Antibody Fv design against a Eubacteriales DNA-packaging protein

The target was a DNA-packaging protein from Eubacteriales, possibly a single domain of it.

Target sequence: MIEQIKLSMRISHDKLDNDIDANINACLCDLSRVGVATAGKENDPLIVKSAEFYCKWQYNYDGSADRYERAYVALRDSLSLCGDYNAK

Starting Fv, heavy-chain and light-chain variable domains: VH: EVQLVESGGGLVQPGGSLRLSCAASGFTLSDYDMHWVRQAPGQGLEWVAYISADGSTTSYADSVKGRFTISADTSKNTAYLQMNSLRAEDTAVYYCARLPSYGLDDSYYNYETYWGQGTLVTVSS VL: DIQMTQSPSSLSASVGDRVTITCRASQSISNFLAWYQQKPGKAPKLLIYSASSLQSGVPSRFSGSRSGTDFTLTISSLQPEDFATYYCQQKGIFQPSATFGQGTKVEIK

Predicted structure:
Amino acid sequence: MIEQIKLSMRISHDKLDNDIDANINACLCDLSRVGVATAGKENDPLIVKSAEFYCKWQYNYDGSADRYERAYVALRDSLSLCGDYNAK
Amino acid sequence: EVQLVESGGGLVQPGGSLRLSCAASGFTLSDYDMHWVRQAPGQGLEWVAYISADGSTTSYADSVKGRFTISADTSKNTAYLQMNSLRAEDTAVYYCARLPSYGLDDSYYNYETYWGQGTLVTVSS
Amino acid sequence: DIQMTQSPSSLSASVGDRVTITCRASQSISNFLAWYQQKPGKAPKLLIYSASSLQSGVPSRFSGSRSGTDFTLTISSLQPEDFATYYCQQKGIFQPSATFGQGTKVEIK
């Protein structure tokens, strides 16, 4: 997961890995808060995309933090309504 | 033993030009991002300009864009701020600094800060 | 550009007081915020980097915290040498510009 997110943000070093991991974990916690199943889904394309949008929001990628926040919230809320992603 | 020494400040008339120098010692200038920050008398800190460690990226505050140019000469281990079309509101102490910043490659990650002593620029008739 | 709104602009306090200074970023900056102390006629001195990490040689009475885009510098027990002006400063990995807050002057009562 982290390597895909770093690639999407053009980060080529590991010195931010702890900070990126913290943001990924915050994203997964927020997904779980709204009922999205995340355990064992670290390679799920929509979970990875959610973390990508979350990180691009937090880091203000290309100056577009507001757009990535909206994209993250929309995807998160859509997943919370999807039976394949419900925590049970 | 890291030091940054600014020079080139002085009195200049509005519309004039001035070039500030920032001589670095104790480290290699091309390994770090460099900034110019100014402080008008009795006022707060205002970021002015940025140059990336490899010199490929520069950026400027809106208040100076088009008038100021940051550069570096790695052979002299020195950064510069060329200031053109100076205005009274440019009157300030100018610092060069290494500030905490993060880059897109492994050469940019830096927590340590160093500031020069500052050089005064006065723009007045 | 990201605006940093710092408050208060000044405060008066006594030795031993707990002092709190806040900065708000206009956009997300993650934890890429620093706090500086500046005394008259001197260059700024780094206190806190990455929102909450204490710089080497800085007393433990200084601490920093973050909640979303709100950042706080706390001095748990003000000392005579802490009377100065304090600034927050942001610089993210995707923002070439750095931005300072307007400053908070801490004065002796």
């Amino acid at each position: 997961m982290i390597e895909q997110i770093k690639l999407s943000m053009r980060i080529s070093h590991d010195k931010l890995d702890n900070d990126i991991d913290a943001n990924i974990n915050a994203c997964l916690c927020d997904l779980s808060r709204v009922g999205v199943a995340t355990a064992g889904k670290e390679n799920d394309p929509l979970i990875v995309k959610s973390a990508e949008f979350y990180c691009k929001w937090q880091y203000n990628y290309d100056g577009s933090a507001d757009r990535y926040e909206r994209a993250y919230v929309a995807l998160r809320d859509s997943l919370s309504l999807c039976g394949d992603y419900n925590a049970k | 033993e890291v030091q940054l020494v600014e020079s080139g400040g002085g009195l200049v008339q509005p519309g004039g030009s001035l070039r500030l120098s920032c001589a670095a010692s104790g480290f290699t200038l091309s390994d770090y991002d460099m900034h110019w920050v100014r402080q008008a008398p009795g006022q707060g800190l205002e970021w002015v300009a940025y140059i990336s460690a490899d010199g490929s990226t520069t950026s400027y505050a809106d208040s100076v864009k088009g008038r100021f140019t940051i550069s570096a000469d790695t052979s002299k281990n020195t950064a510069y701020l060329q200031m053109n079309s100076l205005r009274a509101e440019d009157t300030a102490v100018y610092y060069c600094a290494r500030l905490p910043s993060y880059g897109l490659d492994d050469s940019y990650y830096n927590y340590e800060t160093y500031w020069g002593q500052g050089t005064l620029v006065t723009v007045s008739s | 550009d990201i605006q940093m709104t710092q408050s208060p602009s000044s405060l008066s306090a006594s030795v031993g007081d707990r002092v709190t200074i806040t900065c708000r970023a206009s956009q997300s900056i993650s934890n890429f915020l620093a706090w500086y102390q500046q005394k008259p006629g001197k260059a700024p001195k780094l206190l806190i980097y990455s929102a909450s990490s204490l710089q080497s040689g800085v007393p433990s009475r200084f601490s920093g915290s973050r909640s979303g885009t709100d950042f706080t510098l706390t001095i748990s027990s003000l000392q005579p040498e802490d009377f100065a002006t304090y600034y927050c400063q942001q610089k993210g990995i995707f923002q070439p510009s750095a931005t300072f807050g307007q400053g908070t002057k801490v004065e002796i009562k």

The target site comprised a mostly loop stretch from Met9 to Leu16, helical Asp19 and Asn23, and a helix and loop from Trp57 to Ala65. Numbering ran sequentially along each chain, without an antibody scheme. All structures came from modelling, and their effects on binding were predicted rather than measured.

Step 1. Light-chain p.Gln27Thr shortened a polar residue in CDR-L1. The starting design had no reliable pose, so the glutamine's contacts were unknown. The variant ranked about the same and was not kept. It too lacked a reliable pose.

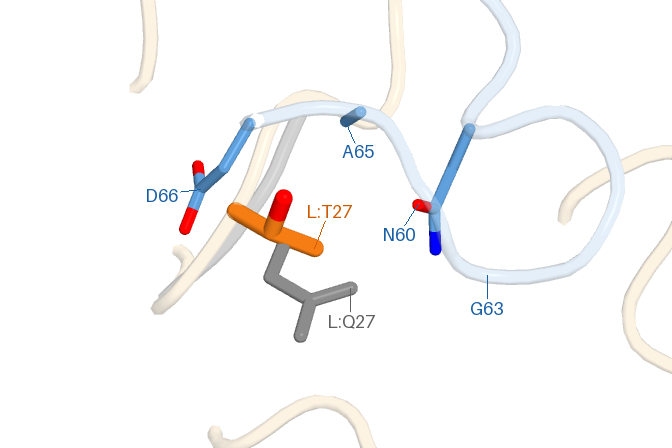
Light-chain p.Gln27Thr with target Asn60, Gly63 and Ala65, showing the old side chain in gray, the new one in orange and the target in blue. Throughout, dashed lines are the polar contacts of just the one model drawn; the text goes by what most predictions agree on, which may be fewer bonds.

Step 2. Heavy-chain p.Gly103Leu and p.Asp105Leu in CDR-H3 came with light-chain p.Ile93Met in CDR-L3, all at positions without known contacts. The predicted effect was negative, and the start remained the running best. The added hydrophobic side chains produced no settled interface that could explain the drop.

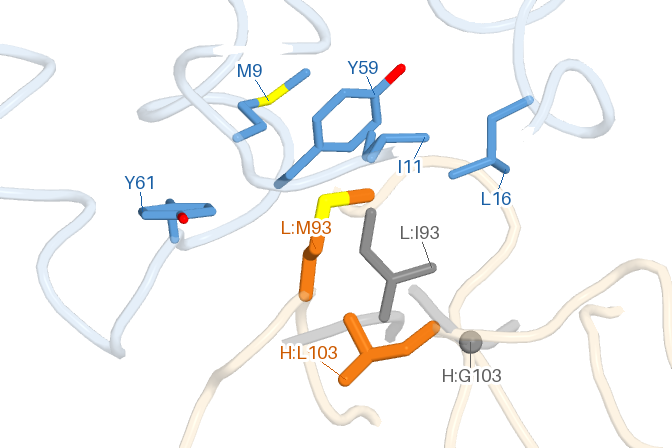
Light-chain p.Ile93Met and heavy-chain p.Gly103Leu with target Met9, Ile11, Leu16, Tyr59 and Tyr61.

Step 3. Light-chain p.Ser30Tyr put a large ring in place of a CDR-L1 serine with no established partner. The ranking was essentially unchanged, and the serine stayed. The Fv's placement was still uncertain.

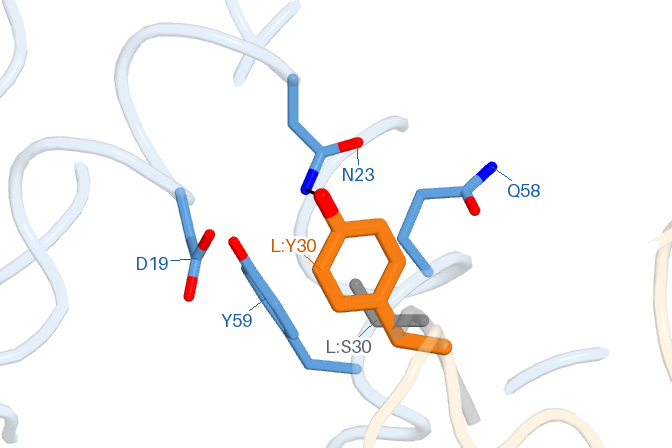
Light-chain p.Ser30Tyr with target Asp19, Asn23, Gln58 and Tyr59.

Step 4. Heavy-chain p.Tyr102Leu removed a CDR-H3 aromatic ring whose contacts were likewise unknown. This variant ranked lower and was dropped. With neither design reliably docked, the cause was unclear.

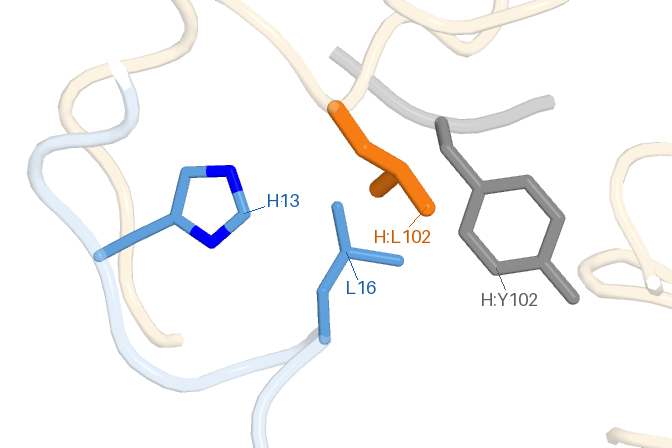
Heavy-chain p.Tyr102Leu with target His13 and Leu16.

Step 5. Heavy-chain p.Tyr109His was combined with light-chain p.Gln27Phe and p.Phe94Ile, again at positions with no assignable contacts. Predicted binding was weaker, so the start was retained. No dependable pose emerged, and the mutations could not be judged separately.

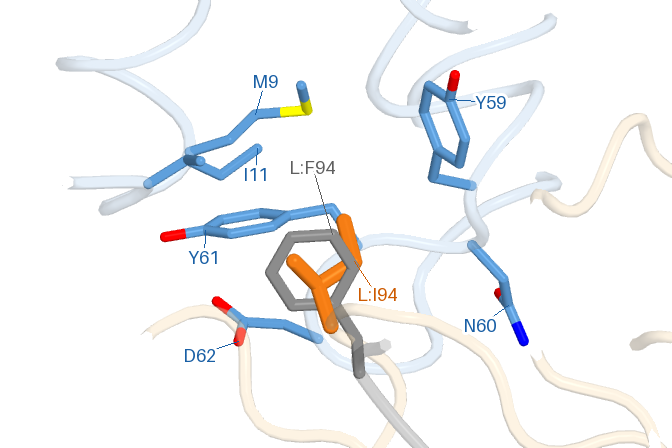
Light-chain p.Phe94Ile with target Met9, Ile11, Tyr59 and Tyr61.

Step 6. Light-chain p.Phe94Tyr added a hydroxyl to a CDR-L3 ring that had no known partner. The design ranked better and became the running best. It now had a well-defined pose, with Tyr94 hydrogen-bonded to the backbone of target Met9 and lying against target Met9, Tyr59 and Tyr61. The hydroxyl probably fixed the ring in place, since phenylalanine could offer similar packing but not that bond.

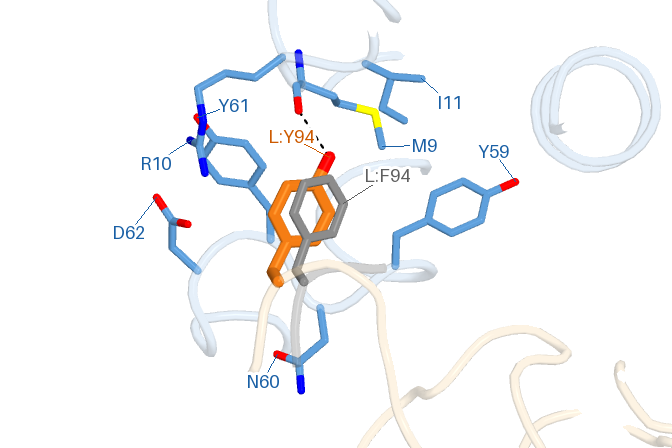
Light-chain p.Phe94Tyr with target Met9, Tyr59 and Tyr61.

Step 7. Heavy-chain p.Tyr102Phe and p.Tyr109Phe accompanied light-chain p.Ser30Asn. Tyr102 had made no lasting contact, Tyr109 had rested on target Lys15, and Ser30 had touched target Tyr59 and formed a backbone hydrogen bond with target Gln58. The trio ranked far higher and was carried forward. Asn30 kept the serine's contacts and added hydrogen bonds to target Asp19 and Asn23, while Phe109 also reached target Leu16 and Phe102 remained unengaged. Light-chain Ser28 gained bonds to target Trp57 and Asn60, although light-chain Tyr94 lost its packing on Met9. The amide's longer reach and the less polar ring beside a leucine were both plausible contributors, but neither was tested alone.

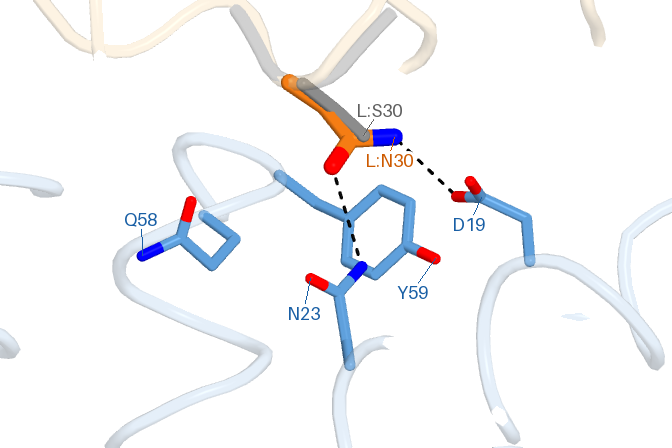
Light-chain p.Ser30Asn with target Asp19, Asn23, Gln58 and Tyr59.

Step 8. The light chain received p.Ser28Tyr, p.Phe32Lys and p.Tyr94Phe. Ser28 had hydrogen-bonded to the backbone of target Trp57 and Gln58, Phe32 had covered target Leu16 and Tyr59, and Tyr94 had bonded to target Met9. The result ranked far worse and was discarded. The pose became uncertain. Crowding at position 28, a charge on a hydrophobic patch and the missing hydroxyl at 94 could each have contributed.

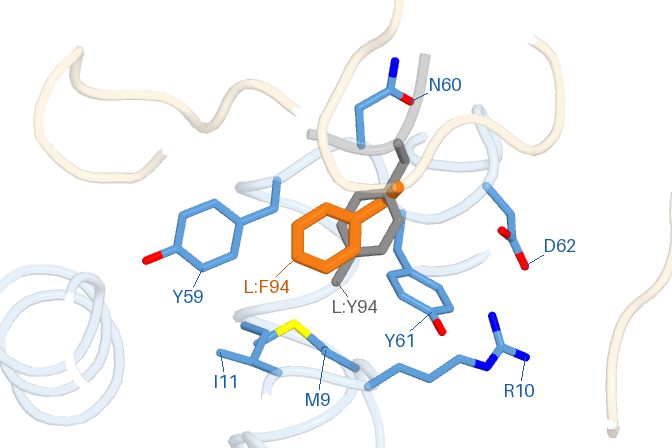
Light-chain p.Tyr94Phe with target Met9, Tyr59 and Tyr61.

Step 9. Light-chain p.Ser28Gly, p.Ile93Thr and p.Tyr94Asn reduced the size of each side chain. Ser28 and Tyr94 had held the target backbone, and Ile93 had leaned on target Ile11. Predicted binding was much weaker, leaving the running best unchanged. No reliable pose survived, perhaps because glycine lacked the serine's hydroxyl and asparagine lacked the tyrosine's ring and reach.

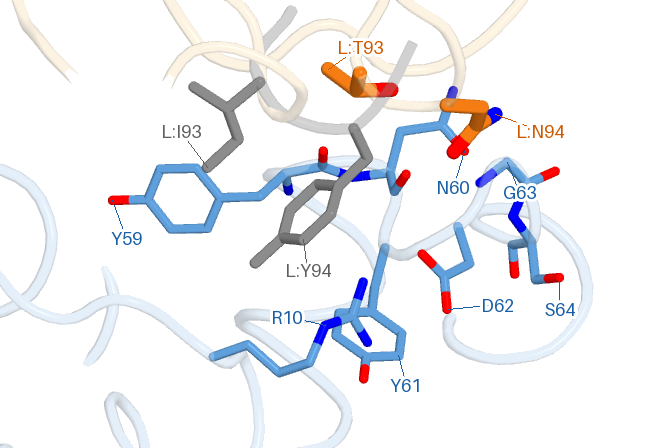
Light-chain p.Tyr94Asn and p.Ile93Thr, laid onto the earlier design's pose, with target Arg10, Tyr59, Asn60 and Tyr61.

Step 10. Light-chain p.Ser28Gln, p.Asn30Val and p.Asn31His altered CDR-L1, where Ser28 had bonded to the target backbone, Asn30 to target Asp19 and Asn23, and Asn31 to target Asp19. The variant ranked far lower and was set aside. Gln28 merely touched target Gln58, Val30 lay against target Leu16 and Tyr59, and His31 grazed target Lys15 and Leu16. Light-chain Phe32 and Ile93 lost packing, and light-chain framework Arg66 lost its bond to target Gln58. Nonpolar contact apparently could not replace the loop's hydrogen bonds.

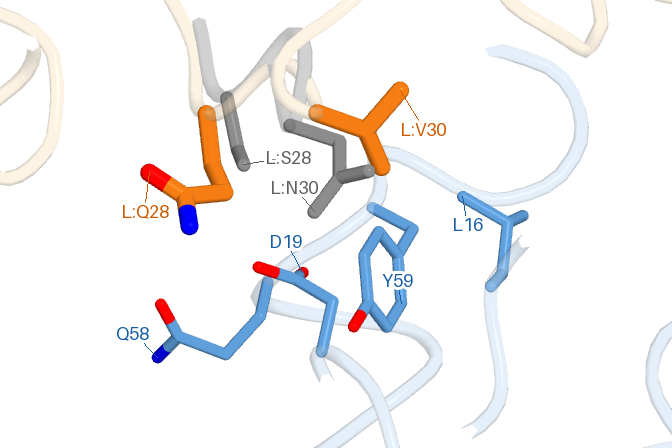
Light-chain p.Asn30Val and p.Ser28Gln, with the old binder laid onto the new pose, beside target Leu16, Asp19, Gln58 and Tyr59.

Step 11. Heavy-chain p.Phe109His joined light-chain p.Ser28Gln and p.Asn30Ile. Phe109 had rested on target Lys15 and Leu16, while Ser28 and Asn30 had supplied much of the CDR-L1 hydrogen bonding. The predicted effect was strongly negative, and none was kept. The model no longer placed the Fv reliably. Isoleucine's inability to bond with target Asp19 and Asn23 was one possible cause among the changes.

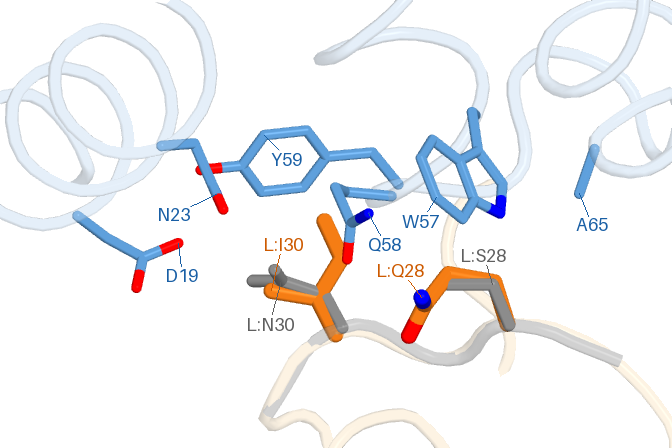
Light-chain p.Asn30Ile and p.Ser28Gln, laid onto the earlier design's pose, with target Asp19, Asn23, Trp57 and Gln58.

Step 12. Heavy-chain p.Leu104Gln and p.Thr113Gly came with light-chain p.Pro96Lys. Leu104 had lain against target Arg10 and bonded through its backbone to target Ser12, whereas Thr113 and Pro96 had no persistent contacts. This combination ranked higher and became the running best. Gln104 preserved the leucine's contacts and added a hydrogen bond to the Arg10 backbone. Gly113 and Lys96 stayed clear of the target, and light-chain Ile93 left target Ile11. An amide likely suited the target loop's exposed backbone, though the other mutations might have helped through loop shape.

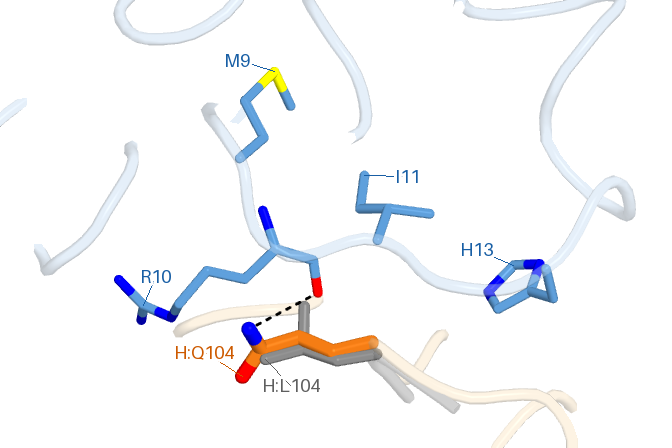
Heavy-chain p.Leu104Gln with target Met9, Arg10, Ile11 and His13.

Step 13. Light-chain p.Tyr94Met replaced the residue that had bonded to the target Met9 backbone and nestled against target Tyr59 and Tyr61. On its own, it ranked far worse, and the tyrosine stayed. The defined pose was lost, suggesting that a flexible hydrophobic chain could not stand in for a rigid ring with a hydroxyl.

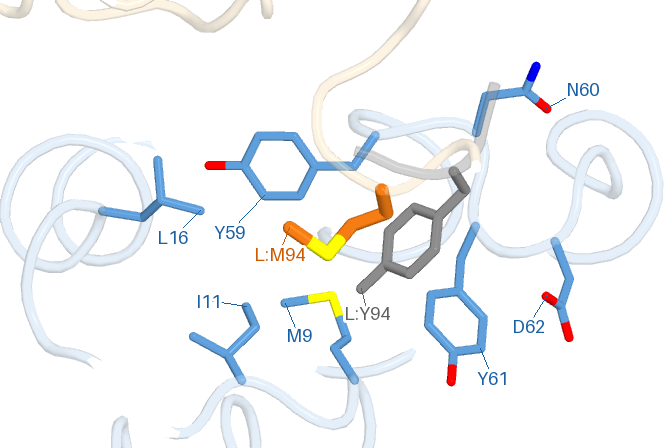
Light-chain p.Tyr94Met with target Met9, Tyr59 and Tyr61.

Step 14. Heavy-chain p.Asp105Asn and p.Asp106Tyr were paired with light-chain p.Tyr94Asp. Asp105 had brushed target Ser12 and His13, Asp106 had formed a salt bridge with target Lys15, and Tyr94 had sat against target Tyr59 and Tyr61. Predicted binding fell sharply, and the set was rejected. The Fv adopted a different pose in which Asn105 and Asp94 had no stable contacts. Tyr106 lay against target Met9, Ile11, Tyr59 and Tyr61, roughly where Tyr94 had been. That patch seemed to attract a tyrosine, but refilling it did not appear to offset the lost salt bridge and shifted interface.

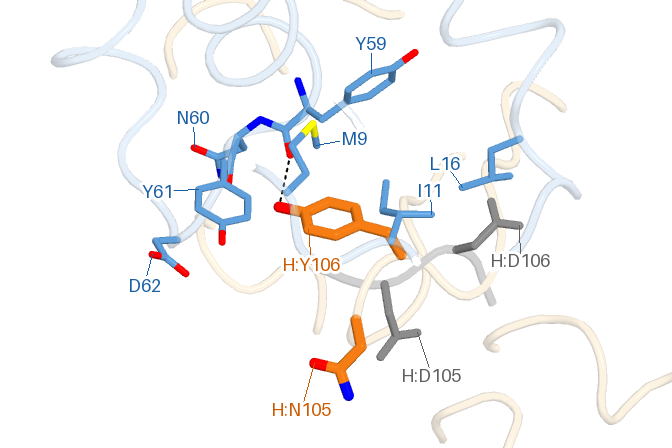
Heavy-chain p.Asp106Tyr and p.Asp105Asn, with the old binder laid onto the new pose, beside target Met9, Ile11, Tyr59 and Tyr61.

Step 15. Light-chain p.Ser28Asp put a carboxylate where the serine had hydrogen-bonded to the backbone of target Trp57 and Gln58. The single mutation ranked much lower and was not adopted. No trustworthy pose remained. The serine had probably donated to backbone carbonyls, which a larger, negatively charged acceptor would repel.

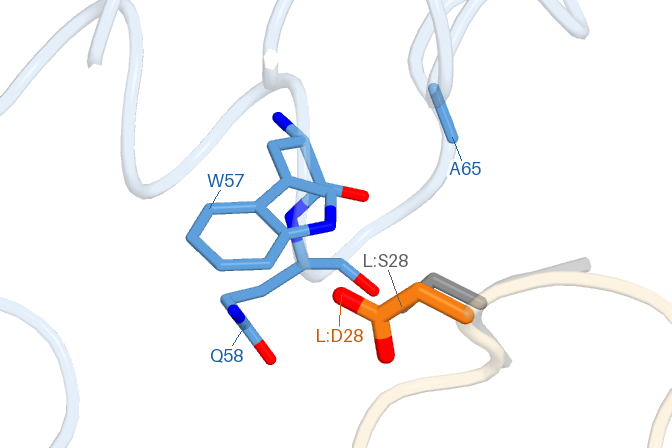
Light-chain p.Ser28Asp, laid onto the earlier design's pose, with target Trp57, Gln58 and Ala65.

Step 16. Heavy-chain p.Phe109Tyr was combined with light-chain p.Asn30His and p.Phe32Met. Phe109 had spanned target His13, Lys15 and Leu16, Asn30 had bridged target Asp19 and Asn23, and Phe32 had covered target Leu16 and Tyr59. The design ranked far worse, so the running best stood. Tyr109 touched only Lys15, His30 held Asp19 but not Asn23, and Met32 kept only Tyr59. The heavy-chain Asp106 salt bridge and the light-chain Asn31 bond to Asp19 also disappeared. Uncovering Leu16 and thinning the polar contacts likely both mattered.

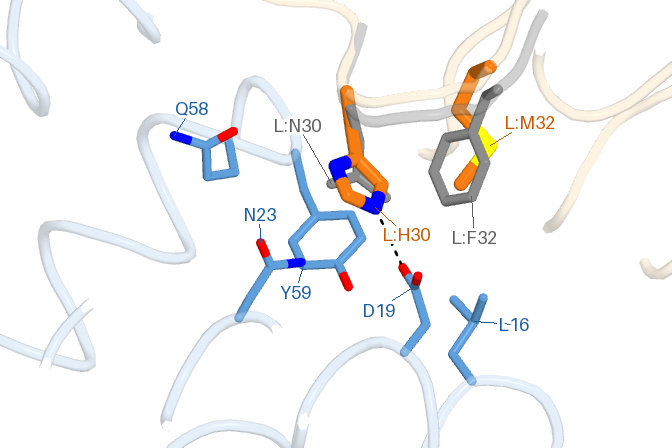
Light-chain p.Asn30His and p.Phe32Met with target Leu16, Asp19, Asn23 and Tyr59.

Step 17. Light-chain p.Ser28His, p.Asn31His and p.Tyr94Gln replaced residues that had bonded, respectively, to the target Trp57 and Gln58 backbone, to target Asp19 and to the target Met9 backbone. The predicted effect was large and negative, and the variant was discarded. It had no dependable pose. All the replacements could form hydrogen bonds, so shape and reach probably counted as well as polarity.

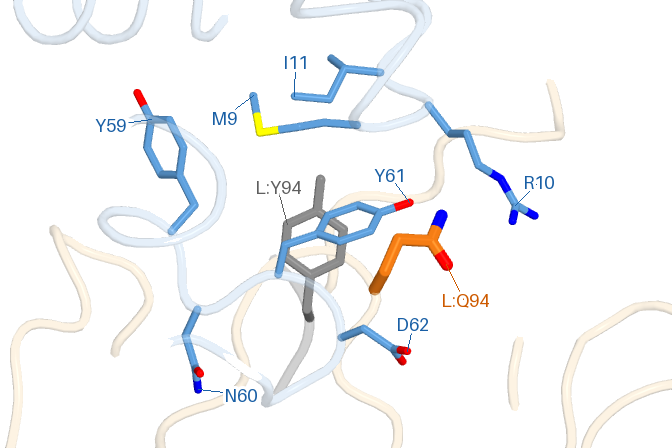
Light-chain p.Tyr94Gln with target Met9, Tyr59 and Tyr61.

The overall best was the design from step 12, which ranked far better than the start and had a confidently modelled interface. It carried heavy-chain p.Tyr102Phe, p.Leu104Gln, p.Tyr109Phe and p.Thr113Gly, and light-chain p.Ser30Asn, p.Phe94Tyr and p.Pro96Lys.

Final sequences: VH: EVQLVESGGGLVQPGGSLRLSCAASGFTLSDYDMHWVRQAPGQGLEWVAYISADGSTTSYADSVKGRFTISADTSKNTAYLQMNSLRAEDTAVYYCARLPSFGQDDSYFNYEGYWGQGTLVTVSS VL: DIQMTQSPSSLSASVGDRVTITCRASQSINNFLAWYQQKPGKAPKLLIYSASSLQSGVPSRFSGSRSGTDFTLTISSLQPEDFATYYCQQKGIYQKSATFGQGTKVEIK

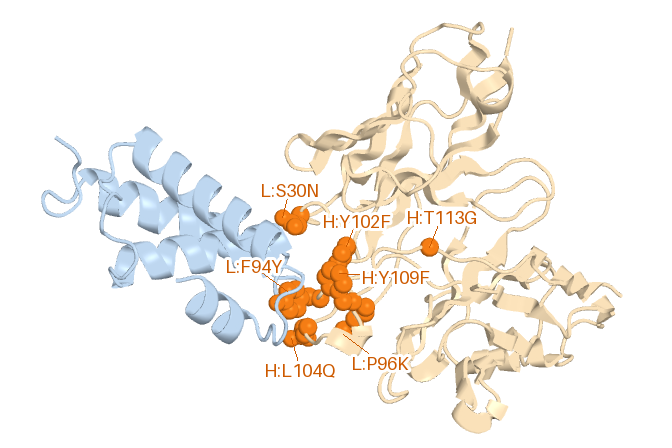
The whole final complex, with the target in pale blue, the binder in pale orange and side chains that differ from the start as orange spheres.

The predictions favored a binder that hydrogen-bonded to the target's backbone and covered its nonpolar patches. The clearest preferences were for tyrosine at light-chain 94, lying on target Tyr59 and Tyr61 and bonding to Met9, and for a small hydroxyl at light-chain 28, facing target Trp57 and Gln58. Evidence from combined mutations favored asparagine at light-chain 30 and 31 for target Asp19 and Asn23, and phenylalanine at light-chain 32 and heavy-chain 109 around target Leu16. It also supported glutamine at heavy-chain 104 for the target Arg10 backbone and aspartate at heavy-chain 106 opposite target Lys15. The changes to avoid, by these predictions, were replacing light-chain Tyr94, adding bulk or charge at light-chain 28, and trading the CDR-L1 hydrogen bonds for hydrophobic contact.